# Mutational analysis of a nanobody designed against a Bacillus transglycosylase

The target is a transglycosylase from Bacillus.

Target sequence: MRKRTIVTCDKCSGSFVFKPLKRKLSDGIEMHYIKCRHCYKETVSYYIDGNIRQQIKANEVKRKGLQKRMVNAESKEEIESYVEQINKLSEDVGVQMDQLKVRIEKRGED

Starting nanobody, numbered sequentially: EVQLVESGGGLVQPGRSLTLSCAASGFTLSMALGTWYRQAPGKQRELVAFIIAEKIMYADSVKGRFTISRDNAKNSIYLQMNSLRPEDTALYYCAALRFEADPPEGKDLYWGQGTQVTVSS

In silico complex, binder last:
Amino acid sequence: MRKRTIVTCDKCSGSFVFKPLKRKLSDGIEMHYIKCRHCYKETVSYYIDGNIRQQIKANEVKRKGLQKRMVNAESKEEIESYVEQINKLSEDVGVQMDQLKVRIEKRGED
Amino acid sequence: EVQLVESGGGLVQPGRSLTLSCAASGFTLSMALGTWYRQAPGKQRELVAFIIAEKIMYADSVKGRFTISRDNAKNSIYLQMNSLRPEDTALYYCAALRFEADPPEGKDLYWGQGTQVTVSS
């Protein structure tokens, strides 16, 4: 049995099952969004572009490398450093996604 | 949904033993760095022990008294604490570092709620 996530539309207050959708925009940008089944409002979850996709792929390689270094670490200080480095990888992607969202949504206002 | 749930804390006399448990859901602990931290009142949180694959490491203050272990079938890590001392009194946290977390909903480091250990006569 699959667990279903229920969300509430911020326009009409209707409840519906969370179903992620995506649409391709210009310049290799994908918009990931949800659509209210009651009032059909689209709410953007995030945008992603080619640069962010490349960074995510690079992060996968970096995580594997840091994981291997952890297995061979000789001090608690090394482990703490590797934890910090890995945690920063996802934080940096989040910043890039936030910046992309702001840029795209300001473009629509212009 | 990623969750870590600690259990096993309590009040014990010096010299006694406790076993802490940390059960993970939403990811596989054997693929992660599993850790125990502790924080005493008014002090900074400190690393107690960690386990990743076959590698285990302990803080000097607990070495020889505490043992970290992992049960992959139960997706859990444990901290066996022997010869407990009053200075081991702290809130103990389980934490896990994942290596496969991607935004927007993912992050690398997750924490449990903590379980209190009090060593007092």

The structures and binding effects described here may be plausible, but all are computed rather than measured.

## 1. I52→P

Set against the starting design, the I52→P variant is predicted to bind far more weakly. In CDR2 of the binder, I52 rests against target M70 and V71, whereas the proline variant has no reliable bound pose. Proline shortens the hydrophobic side chain and restricts the backbone, either of which could explain the loss. The starting design remains the running best.

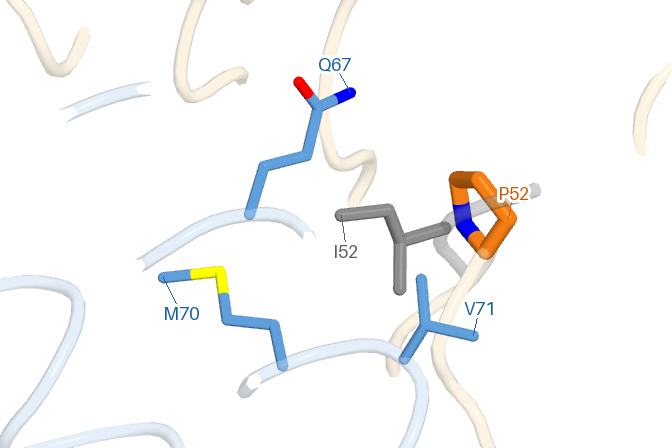
I52→P laid onto the earlier pose, with the old side chain gray, the new one orange, and target Q67, M70 and V71 blue. The close-ups each come from a single predicted structure, whose polar contacts are dashed; the text goes by what most predictions agree on, which may be fewer bonds.

## 2. L33→K, K55→N and K107→G

Together, L33→K, K55→N and K107→G appear to impair modelled binding severely. Beforehand, binder L33 contacts target M70, K55 lies against target V71 and hydrogen-bonds to the A73 backbone, and K107 grazes target S90. The variant cannot be placed with confidence and is dropped. A charge beside nonpolar M70 may be costly, but the mutations are not separated.

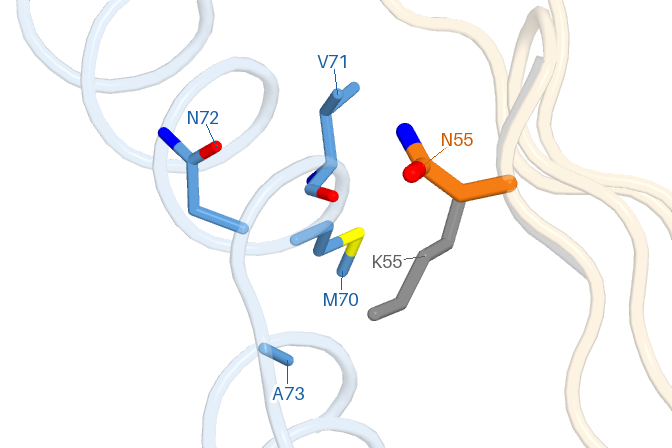
K55→N laid onto the earlier pose, beside target M70, V71, N72 and A73.

## 3. D108→N

For this binder, D108→N is predicted to help binding. In CDR3, the aspartate forms a salt bridge with target R63, contacts I86 and hydrogen-bonds to S90. Asparagine gives up only the salt bridge.

Elsewhere, the binder's F99 backbone gains a hydrogen bond to R63, and binder K55 and L109 pack against target A73 and V83, respectively. Binder D102 also no longer sits near the like charge of target E60. These adjustments plausibly outweigh the lost ion pair, and the mutation is carried forward.

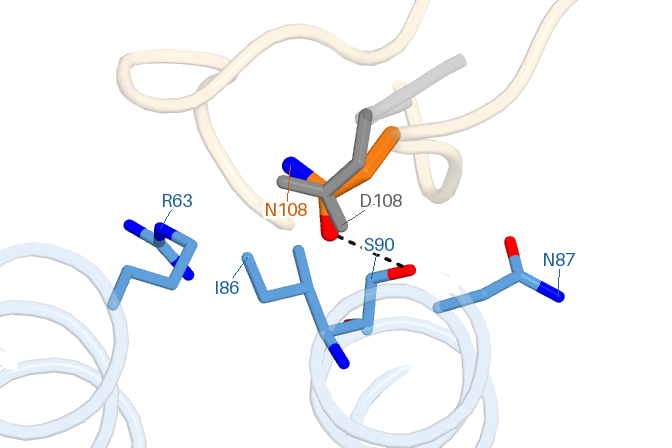
D108→N with target R63, I86, N87 and S90.

## 4. L33→F

Compared with the running best, the L33→F variant shows far inferior predicted binding. This CDR1 leucine touches target M70, and with phenylalanine no dependable complex emerges. Both side chains are hydrophobic, so the ring may simply be too large or rigid for the space. L33 is retained.

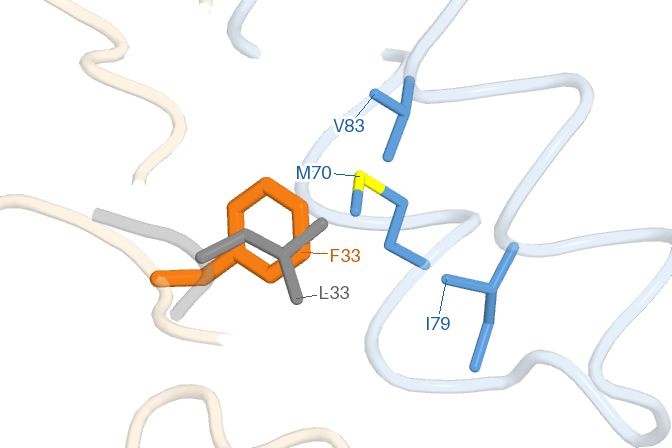
L33→F with target M70, I79 and V83.

## 5. F99→Y, P103→N and G106→A

The combination of F99→Y, P103→N and G106→A appears to weaken computed binding greatly. In the running best, F99 nestles among target Q67, M70 and I86, P103 meets target V93, and the G106 backbone hydrogen-bonds to target S90. The variant lacks a well-defined pose and is discarded. Added polarity at nonpolar contacts or a reshaped CDR3 could be responsible, though no single mutation can be blamed.

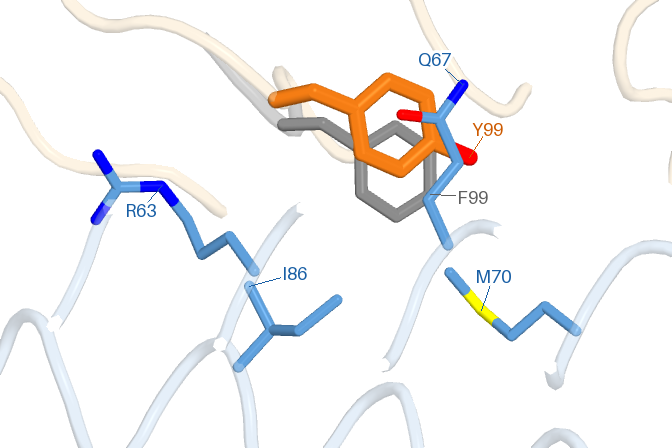
F99→Y with target R63, Q67, M70 and I86.

## 6. I52→D

In this binder, I52→D is expected to hinder binding severely. Isoleucine covers target M70 and V71, while the aspartate variant finds no convincing placement. A carboxylate would shed water here without gaining a charged partner. Taken with the proline result, this suggests that the position needs nonpolar bulk, and I52 stays.

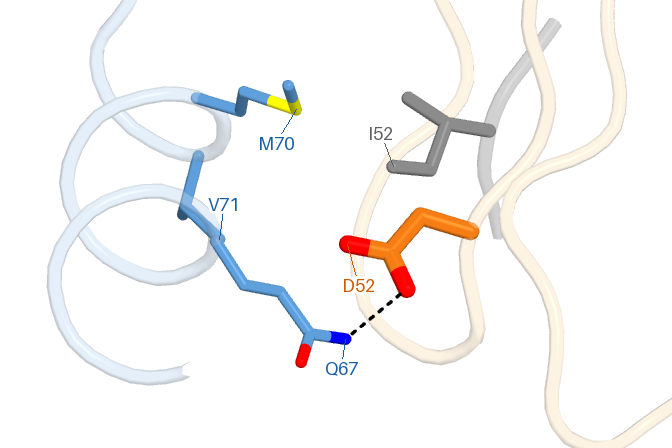
I52→D with target Q67, M70 and V71.

## 7. K55→R, F99→L and L109→R

Set against the running best, the variant carrying K55→R, F99→L and L109→R is inferior in predicted binding. R55 hydrogen-bonds to the target backbone at V71 and A73. R109 keeps the contact with target V83, adding a salt bridge to E80 and a backbone hydrogen bond to N87.

L99, however, loses target M70 and the backbone bond to R63, while binder L97 and N108 part from target M70 and I86, respectively. The new polar contacts seem not to repay the lost packing, and the set is not kept.

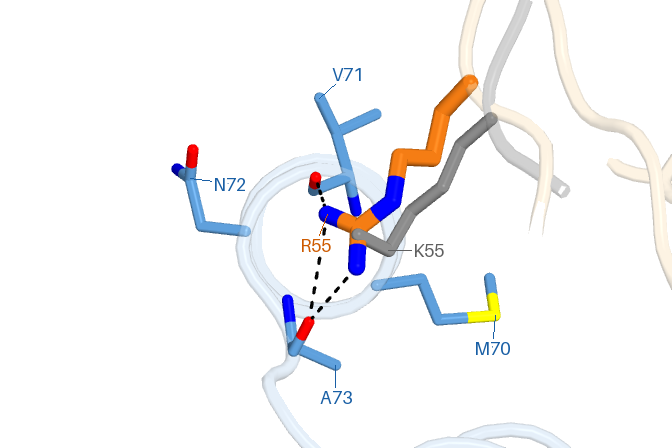
K55→R with target M70, V71, N72 and A73.

## 8. L97→W, P104→L and K107→N

Introducing L97→W, P104→L and K107→N appears to reduce modelled binding sharply. Binder L97 sits among target M70, V83 and I86, and P104 lies against target Y46 and M97, while K107 has no persistent partner. No trustworthy pose is obtained afterwards, and the running best stands. Tryptophan may overfill the leucine's site, but its effect is not isolated.

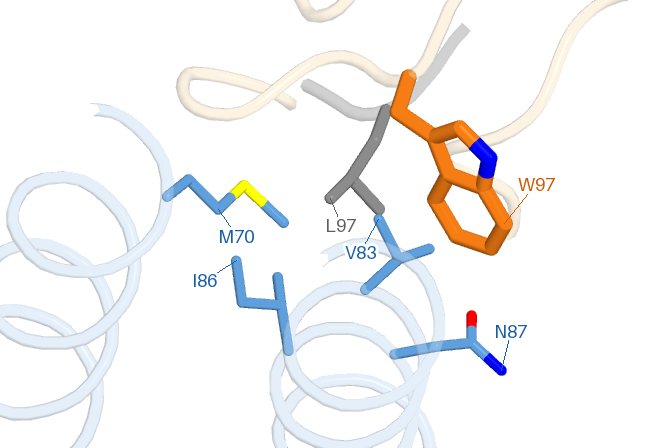
L97→W with target M70, V83, I86 and N87.

## 9. R98→T

For this binder, R98→T is predicted to be roughly binding-neutral. Arginine only brushes target I86, and threonine makes similarly marginal contact with target R63. Although it lies between the well-packed binder residues L97 and F99, this side chain seems to contribute little. R98 is kept.

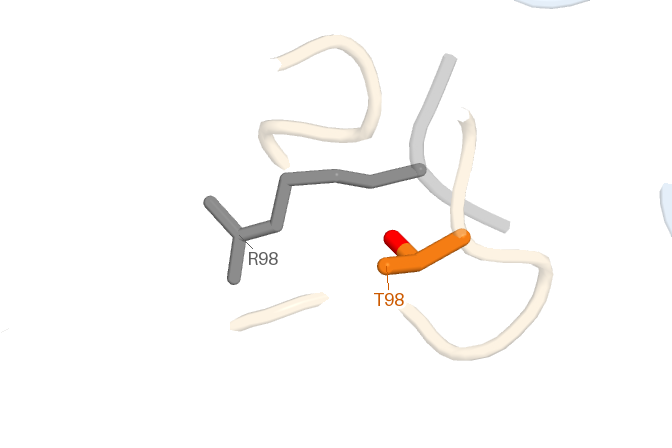
R98→T, with no target residue near enough to be drawn.

## 10. L109→Q

Against the running best, the L109→Q variant shows far superior predicted binding. Leucine leans on target V83, whereas glutamine instead hydrogen-bonds to N87, one turn along the same helix. Amide groups can both donate and accept hydrogen bonds, so glutamine probably matches this polar spot better. The variant becomes the running best.

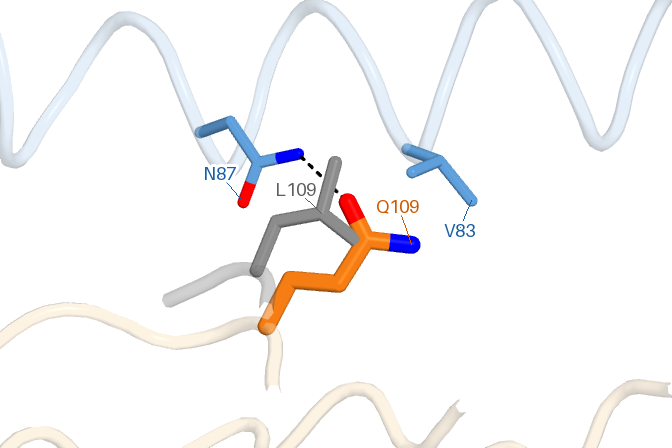
L109→Q with target V83 and N87.

## 11. K55→T

K55→T appears to have little effect on computed binding. Lysine contacts target V71 and A73 and hydrogen-bonds to the A73 backbone. Threonine stays against V71 and bonds to that residue's backbone instead, while binder L33 gains contact with target I79. The positive charge thus seems dispensable when a hydrogen bond remains. The running best keeps K55.

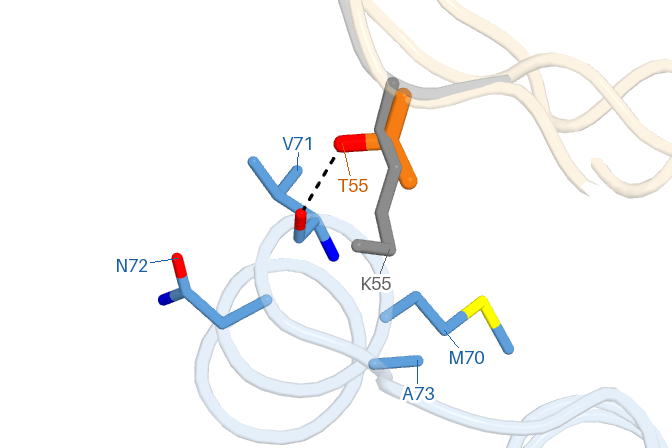
K55→T with target M70, V71, N72 and A73.

## 12. F50→L, M57→Y and L97→S

In this nanobody, F50→L, M57→Y and L97→S are together predicted to hinder binding greatly. Before mutation, F50 covers target I79, M57 runs along the target loop at E74 and S75 to K76, and L97 engages target M70, V83 and I86. The variant has no credible docked arrangement and is set aside. Lost hydrophobic bulk at binder positions 50 and 97 is a reasonable explanation, although the tyrosine may also contribute.

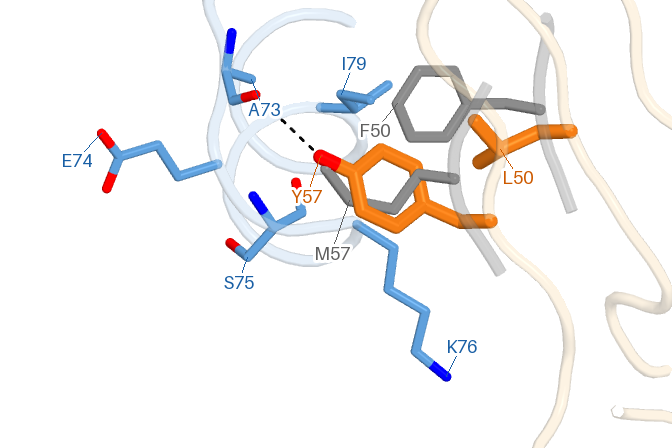
M57→Y and F50→L with target A73, E74, S75, K76 and I79.

## 13. F99→L

When the F99→L variant is set against the running best, its modelled binding is far inferior. Phenylalanine spans target Q67, M70 and I86, with a backbone hydrogen bond to R63, but leucine retains only Q67. Binder K55 and L97 also lose their packing against target A73 and M70, respectively.

Isolated from its companions in trial 7, this mutation suggests that hydrophobicity alone is insufficient. The broad ring probably bridges the target helices and helps seat other binder residues. F99 is retained.

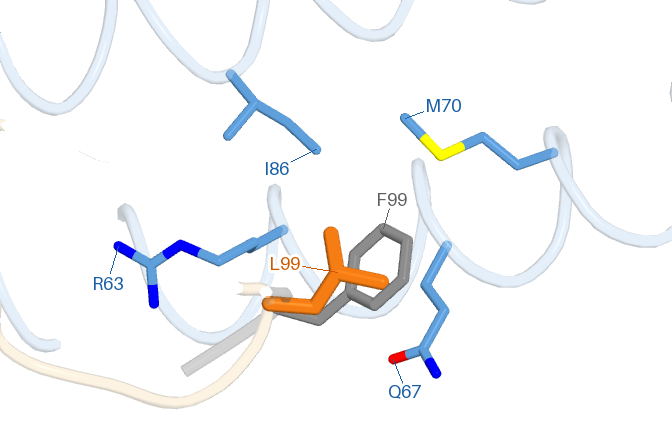
F99→L with target R63, Q67, M70 and I86.

## 14. K55→F

K55→F appears to impair predicted binding heavily. Phenylalanine still touches target V71 but loses both the packing and the hydrogen bond at A73, and binder L97 separates from target M70. Unlike lysine or threonine, the ring has no donor for the target's backbone carbonyls, which may account for the difference. The mutation is dropped.

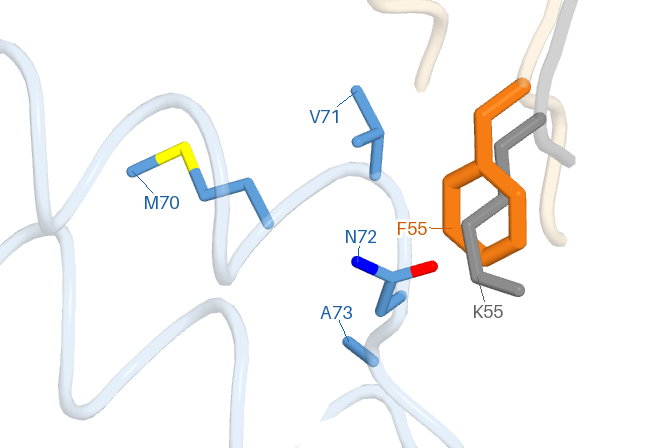
K55→F with target M70, V71, N72 and A73.

## 15. K55→P

For this binder, K55→P is expected to hinder binding strongly. The contacts with target V71 and A73 disappear, and proline forms no lasting replacement. Binder I56 picks up target I79, but binder L97 again loses target M70. The result fits a need for a hydrogen-bond donor, although proline may also distort CDR2. K55 stays.

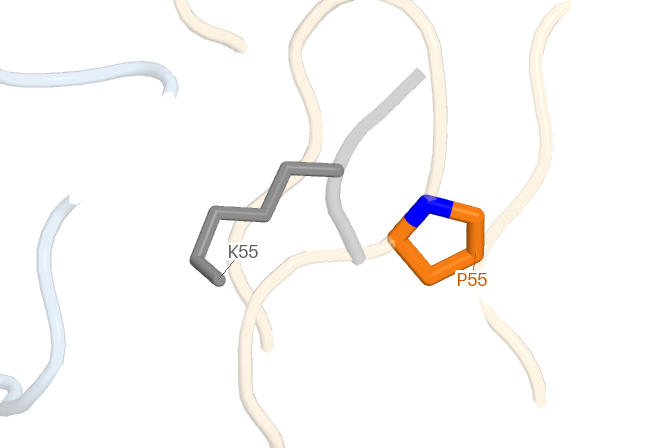
K55→P with the old binder laid onto the new pose and no target residue close enough to draw.

## 16. M57→N

The M57→N variant is nearly indistinguishable from the running best in predicted binding. Methionine's packing along target E74, S75 and K76 gives way to a hydrogen bond with the E74 backbone, and binder L33 gains target I79. This polar stretch of the target seems to accept either kind of contact. M57 is kept.

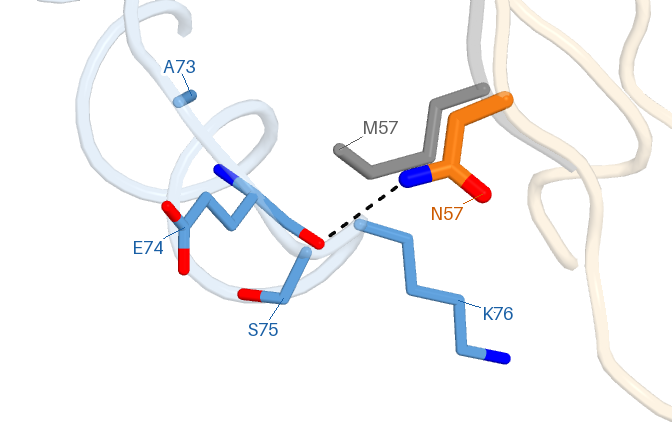
M57→N with target A73, E74, S75 and K76.

## 17. A53→E, A101→F and P104→A

Together, A53→E, A101→F and P104→A appear to improve modelled binding. Binder A53 has no stable partner, whereas E53 reaches target V71. A101 only skims target R63, but F101 settles against target I56, S90 and V93. A104 keeps the proline's contact with target Y46 while losing M97, and binder P103 now meets Y46 too.

The ring's coverage of a largely nonpolar patch is a plausible source of the gain, but credit belongs to the set as a whole. All three mutations are carried forward.

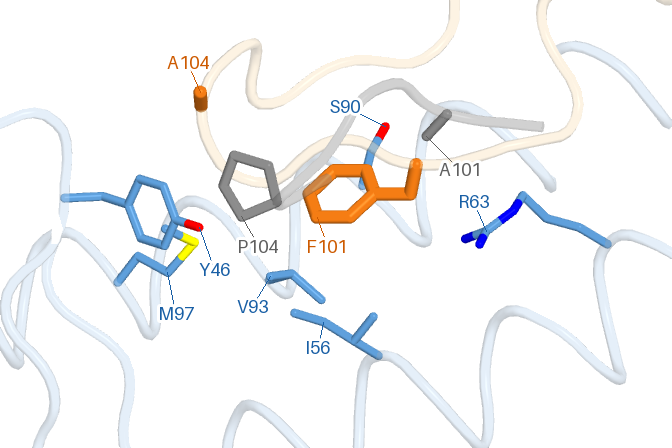
A101→F and P104→A with target Y46, I56, R63, S90, V93 and M97.

## 18. P103→Y

For this binder, P103→Y is predicted to hinder binding. Tyrosine keeps the contact with target Y46 and adds target I56. Binder F101 gains target M97 and N108 hydrogen-bonds to target S90, while binder A104 loses Y46. These contacts do not readily explain the decline, which may reflect the loss of proline's rigidity in CDR3. P103 is retained.

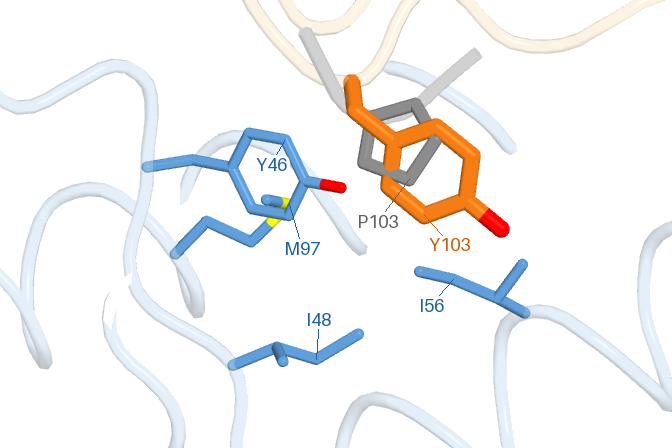
P103→Y with target Y46, I48, I56 and M97.

## Overall best design

The best design is the trial 17 variant, which carries A53→E, A101→F, P104→A, D108→N and L109→Q. It is predicted to bind far better than the starting nanobody, and its interface is modelled with confidence.

Final sequence: EVQLVESGGGLVQPGRSLTLSCAASGFTLSMALGTWYRQAPGKQRELVAFIIEEKIMYADSVKGRFTISRDNAKNSIYLQMNSLRPEDTALYYCAALRFEFDPAEGKNQYWGQGTQVTVSS

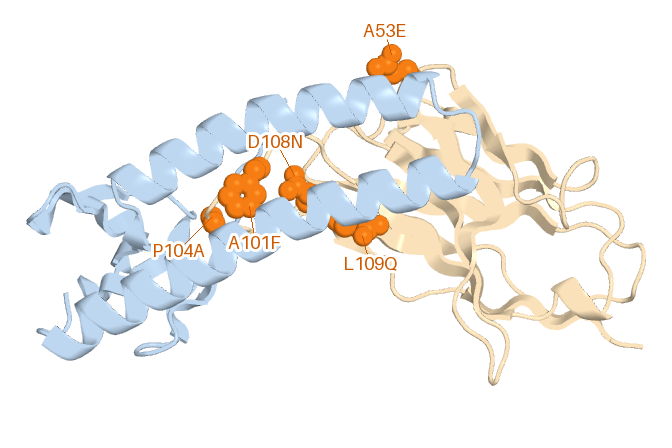
The final complex, with the target pale blue, the binder pale orange, and side chains that differ from the start as orange spheres.

## What the predictions favor

The predictions favor a closely fitted hydrophobic surface over target M70, V71, I79, V83 and I86. The binder supplies it through aliphatic L33, I52 and L97 and aromatic F50 and F99, with single mutations supporting the choices at 33, 52 and 99. CDR3 extends this surface with F101 against target I56 and V93, and with P103 and A104 against target Y46.

Around this core, the models prefer hydrogen-bonding side chains on the binder: glutamine at 109 for target N87, asparagine over aspartate at 108, and a donor such as lysine or threonine at 55 for the target backbone. Binder position 57 tolerates asparagine, and 98 tolerates threonine.

The binder substitutions to avoid are proline or aspartate at 52, phenylalanine at 33, leucine at 99, phenylalanine or proline at 55, and tyrosine at 103. Across these variants, predicted binding follows snug packing and well-placed hydrogen bonds more closely than it follows salt bridges.